# A nanobody against a two-sided patch: reading side chains at a DUF4279 surface

The target is a DUF4279 domain-containing protein from *Paenibacillus*, and the sequence shown may be one domain of it. The binder is a nanobody, a single antibody domain that reaches its target mainly through three loops, CDR1, CDR2 and CDR3.

Target sequence: MSLLSGACSLLIRGEGLDKESIDNNLKITHTGYIIKGQSIKHSKITAPKDVWTYEMKFQQDEKPSTVLRNLIMKLIPVKNYLYDDKFEDICIRMYLQSEWAQMYFDLSAAIIKVLAELNIRFEVSILSWGGVQE

Starting nanobody: EVQLVESGGGVVQPGGSLRLSCAASGSIDDFEGEAWYRQAPGKQRELVALILWNGRTRSADSVKGRFTISRVNAKDTVYLQMNSLRPEDTALYYCYMALSDVIEPLPYWGQGTLVTVSS

Both chains are numbered sequentially from their first residue.

The site poses a mixed chemical problem. Its strands offer greasy side chains (target L11, I34, V51, L127) beside polar and charged ones (target R93, Q97, E55). On one side lies a loop running from I40 to I45, with K41 and H42 in it; on the other, W129 presents a broad aromatic surface near the acids E99 and E134. A binder has to cover the greasy parts without stranding the charges.

The starting nanobody spreads over both sides. Its A35, L47, L50, Y96 and A98 lie against target W129, its R58 forms a salt bridge with target E99, and its CDR3 crosses the strands. These complexes are predicted structures, and the binding outcomes are computed from their interfaces, not measured; whether any of these nanobodies really binds is unknown.

## L106F

Binder L106 sits late in CDR3 and makes only slight contact with target I45. The swap replaces its branched aliphatic side chain with a larger, flat aromatic ring.

Consider L106F, which is predicted to worsen binding by a large margin. The parent sequence stays as it was. The new ring is not placed with confidence, so the contacts cannot say why. One inference is that the added bulk is poorly accommodated in this version of the loop.

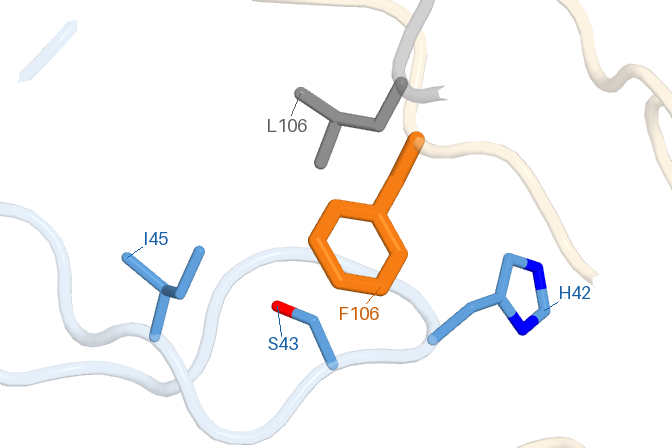
Close-up of L106F, with the old side chain in gray, the new one in orange and target residues H42, S43 and I45 in blue. Throughout, dashed lines are the polar contacts of just the one model drawn; some don't hold up in repeat predictions, and the text doesn't count them.

## D30G + L106D

Binder D30, in CDR1, rests against target K41, its negative charge near a positive one. D30G removes that side chain altogether. L106D, made in the same mutant, puts a short acid where L106 grazes target I45.

Following D30G + L106D, the modelled complex shows impaired binding, and the parent sequence is kept. Neither new residue has a dependable position. Losing an acid near K41 and placing a charge near I45 could each plausibly hurt, but the two swaps came together and the blame cannot be divided.

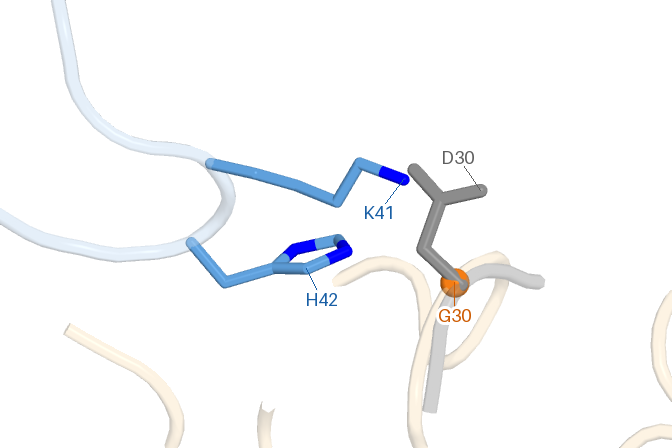
Close-up of D30G, with target residues K41 and H42.

## P105L

Binder P105 lies in CDR3 against the ring of target Y95. The swap exchanges proline's compact ring for a longer, flexible aliphatic side chain.

Our model suggests that P105L enhances recognition of the target, a plain gain, and this mutant becomes the parent sequence. L105 now lies against target L127, and neighboring contacts shift too: binder L52 reaches W129 and S100 meets Y95, while the backbone hydrogen bond from I103 to R93 disappears. The likely benefit is greasy leucine meeting greasy leucine.

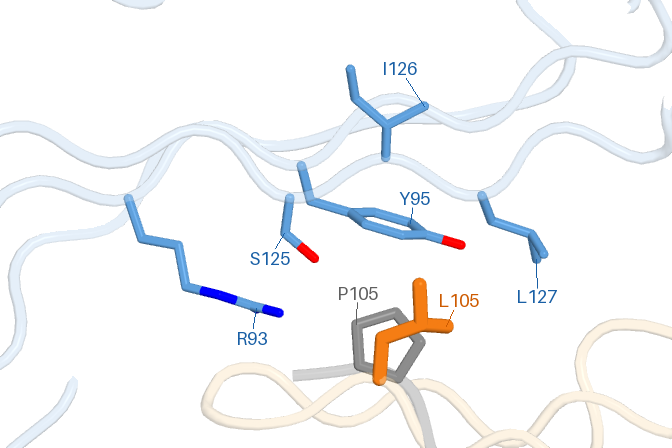
Close-up of P105L, with target residues R93, Y95, S125, I126 and L127.

## V102P

Binder V102 is near the middle of CDR3. Its side chain touches target T53 and E55, and its backbone hydrogen-bonds to target R93. Proline keeps a small nonpolar side chain but ties it back into the backbone.

Consider V102P, which is expected to worsen binding severely; the parent sequence is unchanged. P102 keeps the backbone hydrogen bond to R93, adds one to R13 and lies against I34. Nearby, however, binder I103 loses L11 and I34, and D101 loses K41. The residue's own contacts do not explain so large a drop; the disturbance of its neighbors may contribute.

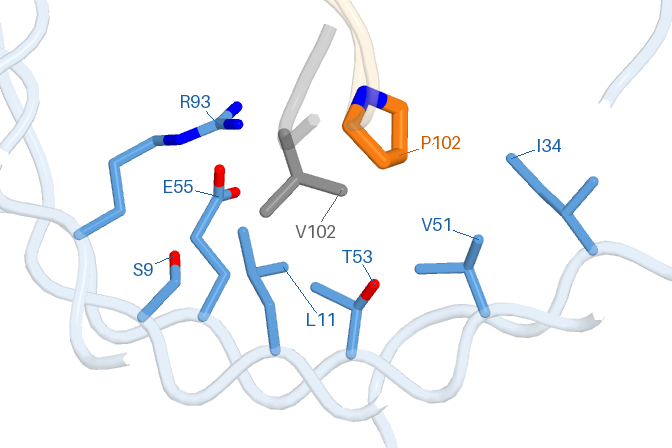
Close-up of V102P, with target residues S9, L11, I34, V51, T53, E55 and R93.

## L99Y + S100Y

These neighbors sit at the outer part of CDR3. Binder L99 rests on target K41. S100 touches Y95 and makes a backbone hydrogen bond to K41. Both become tyrosine, which brings a large aromatic ring with a polar hydroxyl.

Following L99Y + S100Y, the complex shows improved binding in the prediction, and the double mutant is the new parent sequence. Y99 now meets target H42, and Y100 stays against Y95. Binder V2 and F31 also reach H42, and D30 gains a salt bridge with K41. Extra aromatic surface beside H42 and Y95 is a reasonable explanation, though the pair does not show which tyrosine matters more.

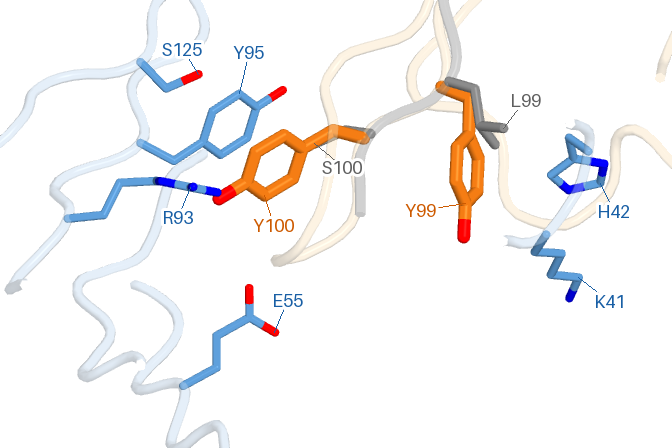
Close-up of L99Y and S100Y, with target residues K41, H42, E55, R93, Y95 and S125.

## E32L + A35M

Both residues belong to CDR1. Binder E32 hydrogen-bonds to target Y95 and Q97 and also touches L127. A35 is a small residue lying against W129. E32L trades an acid for an aliphatic side chain of similar size; A35M lengthens a very short one.

Our model suggests that E32L + A35M strongly hinders recognition of the target, so the parent sequence carries on. Neither new side chain is placed reliably. Leucine cannot replace the side-chain hydrogen bonds of E32, and methionine needs more room than alanine; either may be at fault, and the mutant does not separate them.

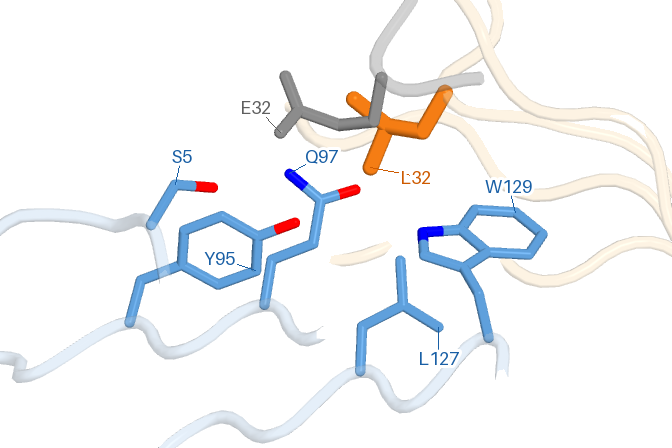
Close-up of E32L, with target residues S5, Y95, Q97, L127 and W129.

## E104Y

Binder E104, in CDR3, has no lasting contact with the target. The swap removes its negative charge and supplies a large aromatic side chain.

Consider E104Y, which is predicted to improve binding, and which is carried forward as the parent sequence. Y104 lies against target I40 and I45, and I103 regains its backbone hydrogen bond to R93 while letting go of I40. The probable gain is that an idle charge has given way to a ring that covers two greasy residues.

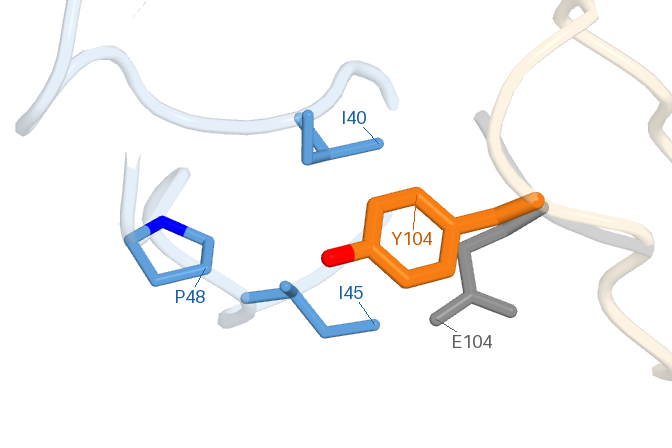
Close-up of E104Y, with target residues I40, I45 and P48.

## F31Y + V102P

Binder F31, in CDR1, lies against target H42; tyrosine would add a hydroxyl to the same ring. V102 now touches L11, T53 and E55 and keeps its backbone hydrogen bond to R93. Here proline returns at that position, alongside the change at 31.

Following F31Y + V102P, the complex shows badly impaired binding in the model, and the parent sequence stands. Y31 has no lasting contact, while P102 keeps T53, E55 and the hydrogen bond to R93 but not L11. D30 also lets go of H42. The loss of contacts around H42 is a plausible cause, but this mutant cannot apportion the harm.

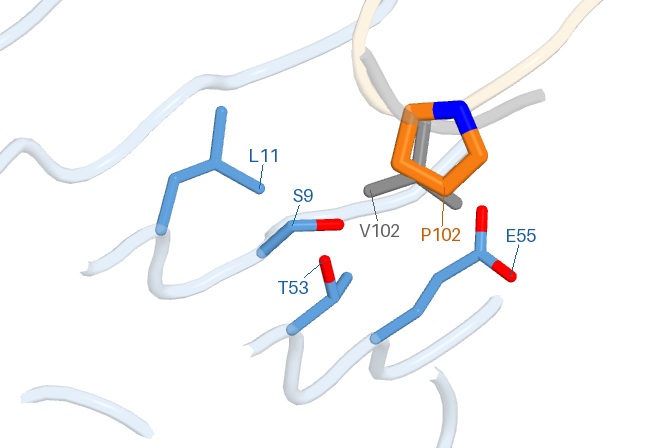
Close-up of V102P, with target residues S9, L11, T53 and E55.

## L106F beside Y104

The same swap is now made in a CDR3 that carries Y99, Y100, Y104 and L105. Binder L106 still only grazes the target loop, at I40, K41, S43 and I45.

Our model suggests that L106F does not appreciably affect recognition of the target, and the parent sequence is retained. F106 settles against I40, S43 and I45, yet this fuller contact brings no predicted gain. Compared with the first attempt, the result implies that tolerance for the ring depends on the surrounding loop.

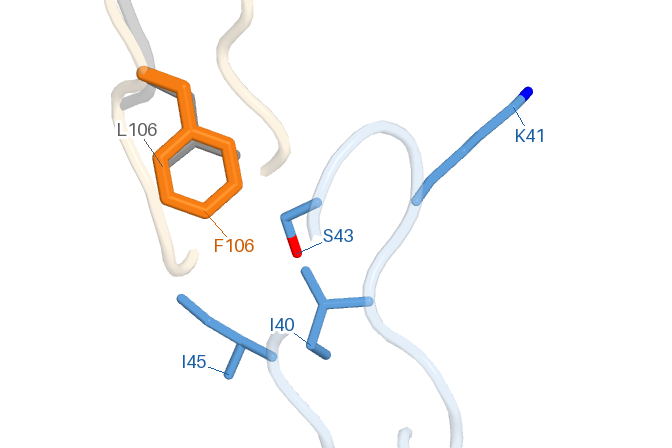
Close-up of L106F, with target residues I40, K41, S43 and I45.

## F31Y

The CDR1 swap is now tested alone. Binder F31 lies against target H42, and the only chemical addition is a hydroxyl.

Consider F31Y, which is predicted to worsen binding greatly; the parent sequence is not replaced. Y31 loses H42, and the backbone hydrogen bond between V2 and H42 goes as well. The added polarity probably suits this contact poorly.

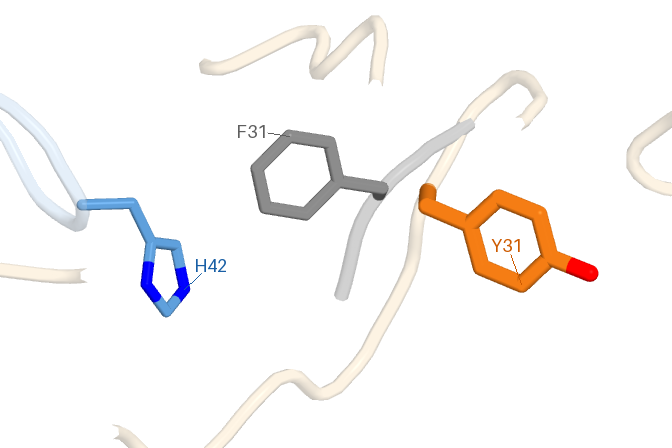
Close-up of F31Y, with target residue H42.

## Y96D

Binder Y96, at the start of CDR3, places its aromatic ring against target W129. Aspartate is much smaller and negatively charged.

Following Y96D, the modelled complex shows heavily impaired binding, and the parent sequence holds. D96 still touches W129, so contact alone does not account for the fall. A likely reason is that a short acid offers W129 far less nonpolar surface than an aromatic ring.

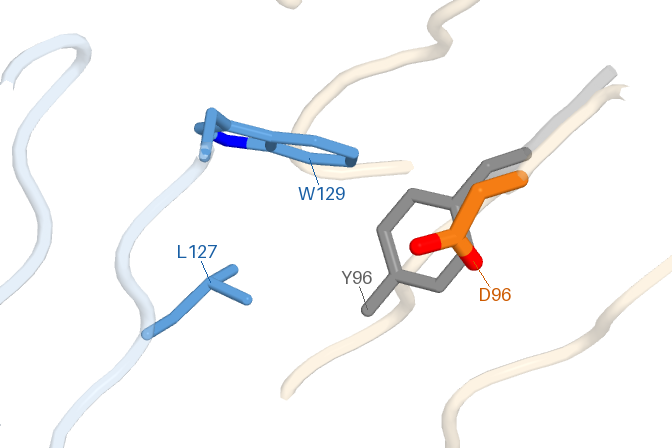
Close-up of Y96D, with target residues L127 and W129.

## Y100V

Binder Y100 lies against target Y95. Valine keeps a nonpolar side chain but gives up the ring, the hydroxyl and much of the size.

Our model suggests that Y100V leaves recognition of the target about the same, and the parent sequence remains. V100 still meets Y95, although E32 exchanges its hydrogen bond to Y95 for contact with Q97. It seems that a modest nonpolar side chain can serve here nearly as well as a large aromatic one.

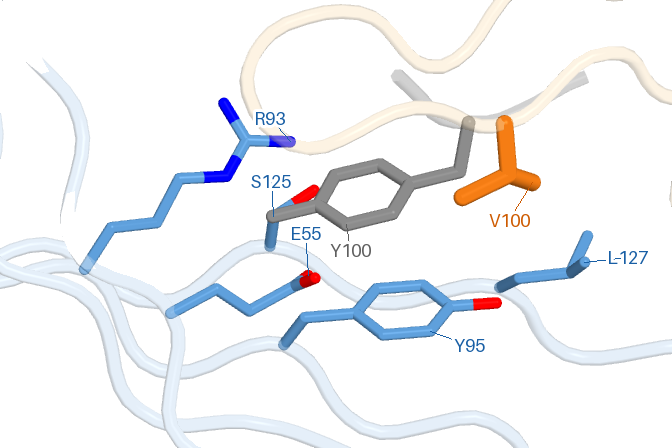
Close-up of Y100V, with target residues E55, R93, Y95, S125 and L127.

## E34A

Binder E34, in CDR1, only skims target W129. Alanine removes its charge and most of its side chain.

Consider E34A, which is predicted to leave binding about where it was, so the parent sequence persists. A34 skims W129 just as lightly. Contacts elsewhere shift, with F31 leaving H42 and E1 gaining a salt bridge with K44, but the side chain at 34 itself appears to contribute little.

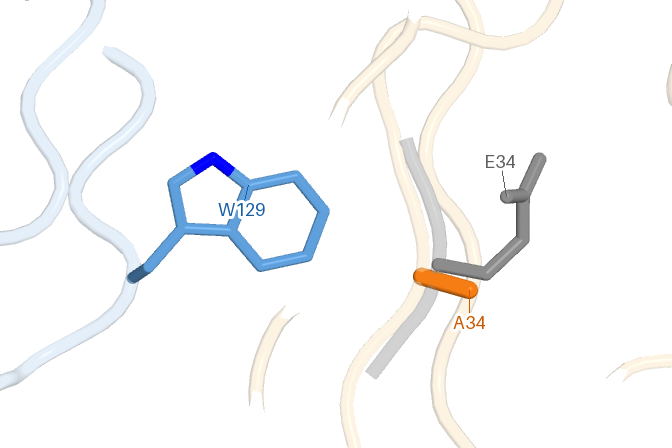
Close-up of E34A, with target residue W129.

## Y104D

Binder Y104 lies against target I40 and I45. Aspartate replaces its ring with a short, negatively charged side chain.

Following Y104D, the complex shows impaired binding by prediction, and the parent sequence is kept. D104 abandons both isoleucines and only brushes R93. Opposite charges would attract there, but evidently not enough to repay the lost greasy contact.

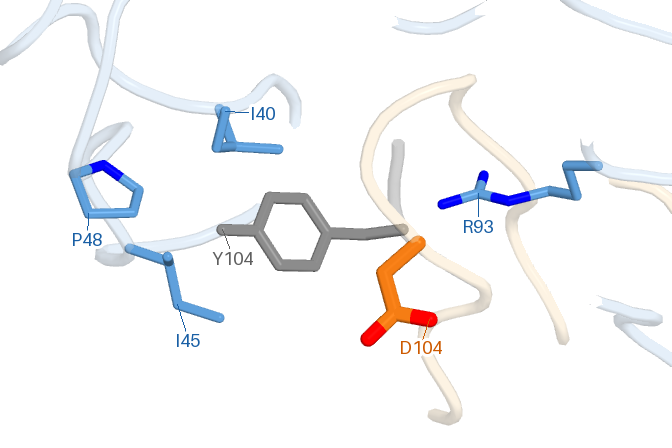
Close-up of Y104D, with target residues I40, I45, P48 and R93.

## L50I

Binder L50, in CDR2, touches both target E99 and W129. Isoleucine has the same size and greasiness but branches closer to the backbone.

Our model suggests that L50I severely hinders recognition of the target, and the parent sequence is unchanged. I50 keeps W129 but loses E99, and the hydrogen bond from Y37 to the backbone of W129 vanishes. Since size and polarity barely change, the difference in shape is the likeliest cause.

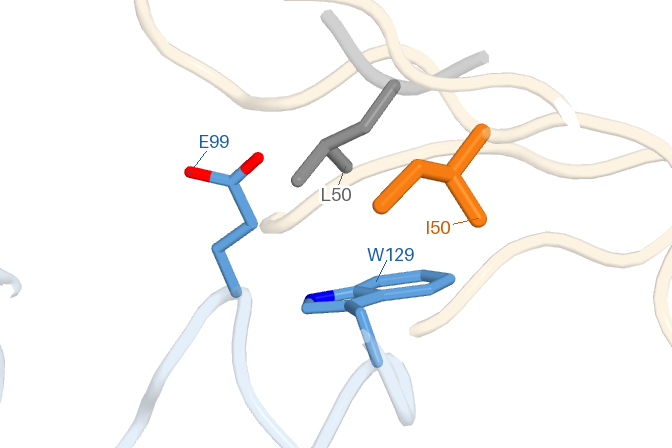
Close-up of L50I, with target residues E99 and W129.

## The best design

The best design is the E104Y mutant, which also carries L99Y, S100Y and P105L. It is predicted to bind far better than the starting nanobody.

Final nanobody: EVQLVESGGGVVQPGGSLRLSCAASGSIDDFEGEAWYRQAPGKQRELVALILWNGRTRSADSVKGRFTISRVNAKDTVYLQMNSLRPEDTALYYCYMAYYDVIYLLPYWGQGTLVTVSS

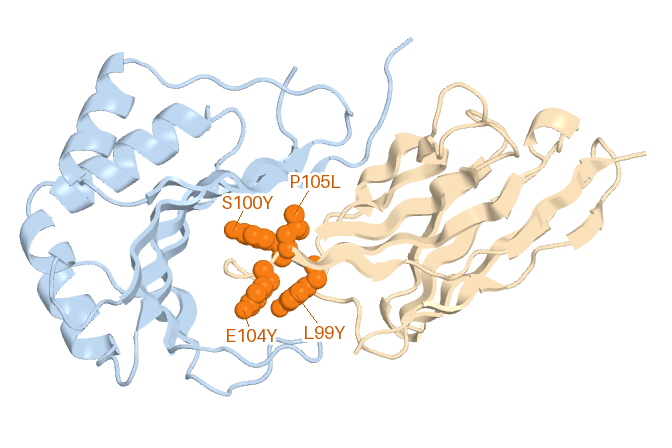
The whole final complex, with the target in pale blue, the binder in pale orange and the side chains that differ from the start as orange spheres.

## What this target wants from a binder

The predictions favor a binder that grips both sides of the site. At W129, they favor leucine at binder position 50 and an aromatic ring at 96; isoleucine at 50 and an acid at 96 are both costly. A35 also lies there, but its enlargement was tried only together with the loss of E32, so the case for keeping it small, like the case for the polar contacts of E32, remains tentative.

At the I40 to I45 loop, position 104 wants a large aromatic side chain over the two isoleucines, and acids do worse there. Position 31 wants phenylalanine against H42, without the extra hydroxyl. Tyrosine at 99 is promising beside H42, but it was never tested apart from its neighbor at 100, where valine does about as well as tyrosine.

Across the strands, leucine at 105 is favored over proline for its reach to L127. Valine at 102 is the safer choice: proline there fared badly alone, and again beside F31Y, itself harmful alone. Position 106 depends on context, since phenylalanine is costly in the starting loop and neutral in the later one. The broad lesson is to match greasy surface with well-shaped greasy or aromatic side chains, and to keep acids away from W129 and the isoleucines.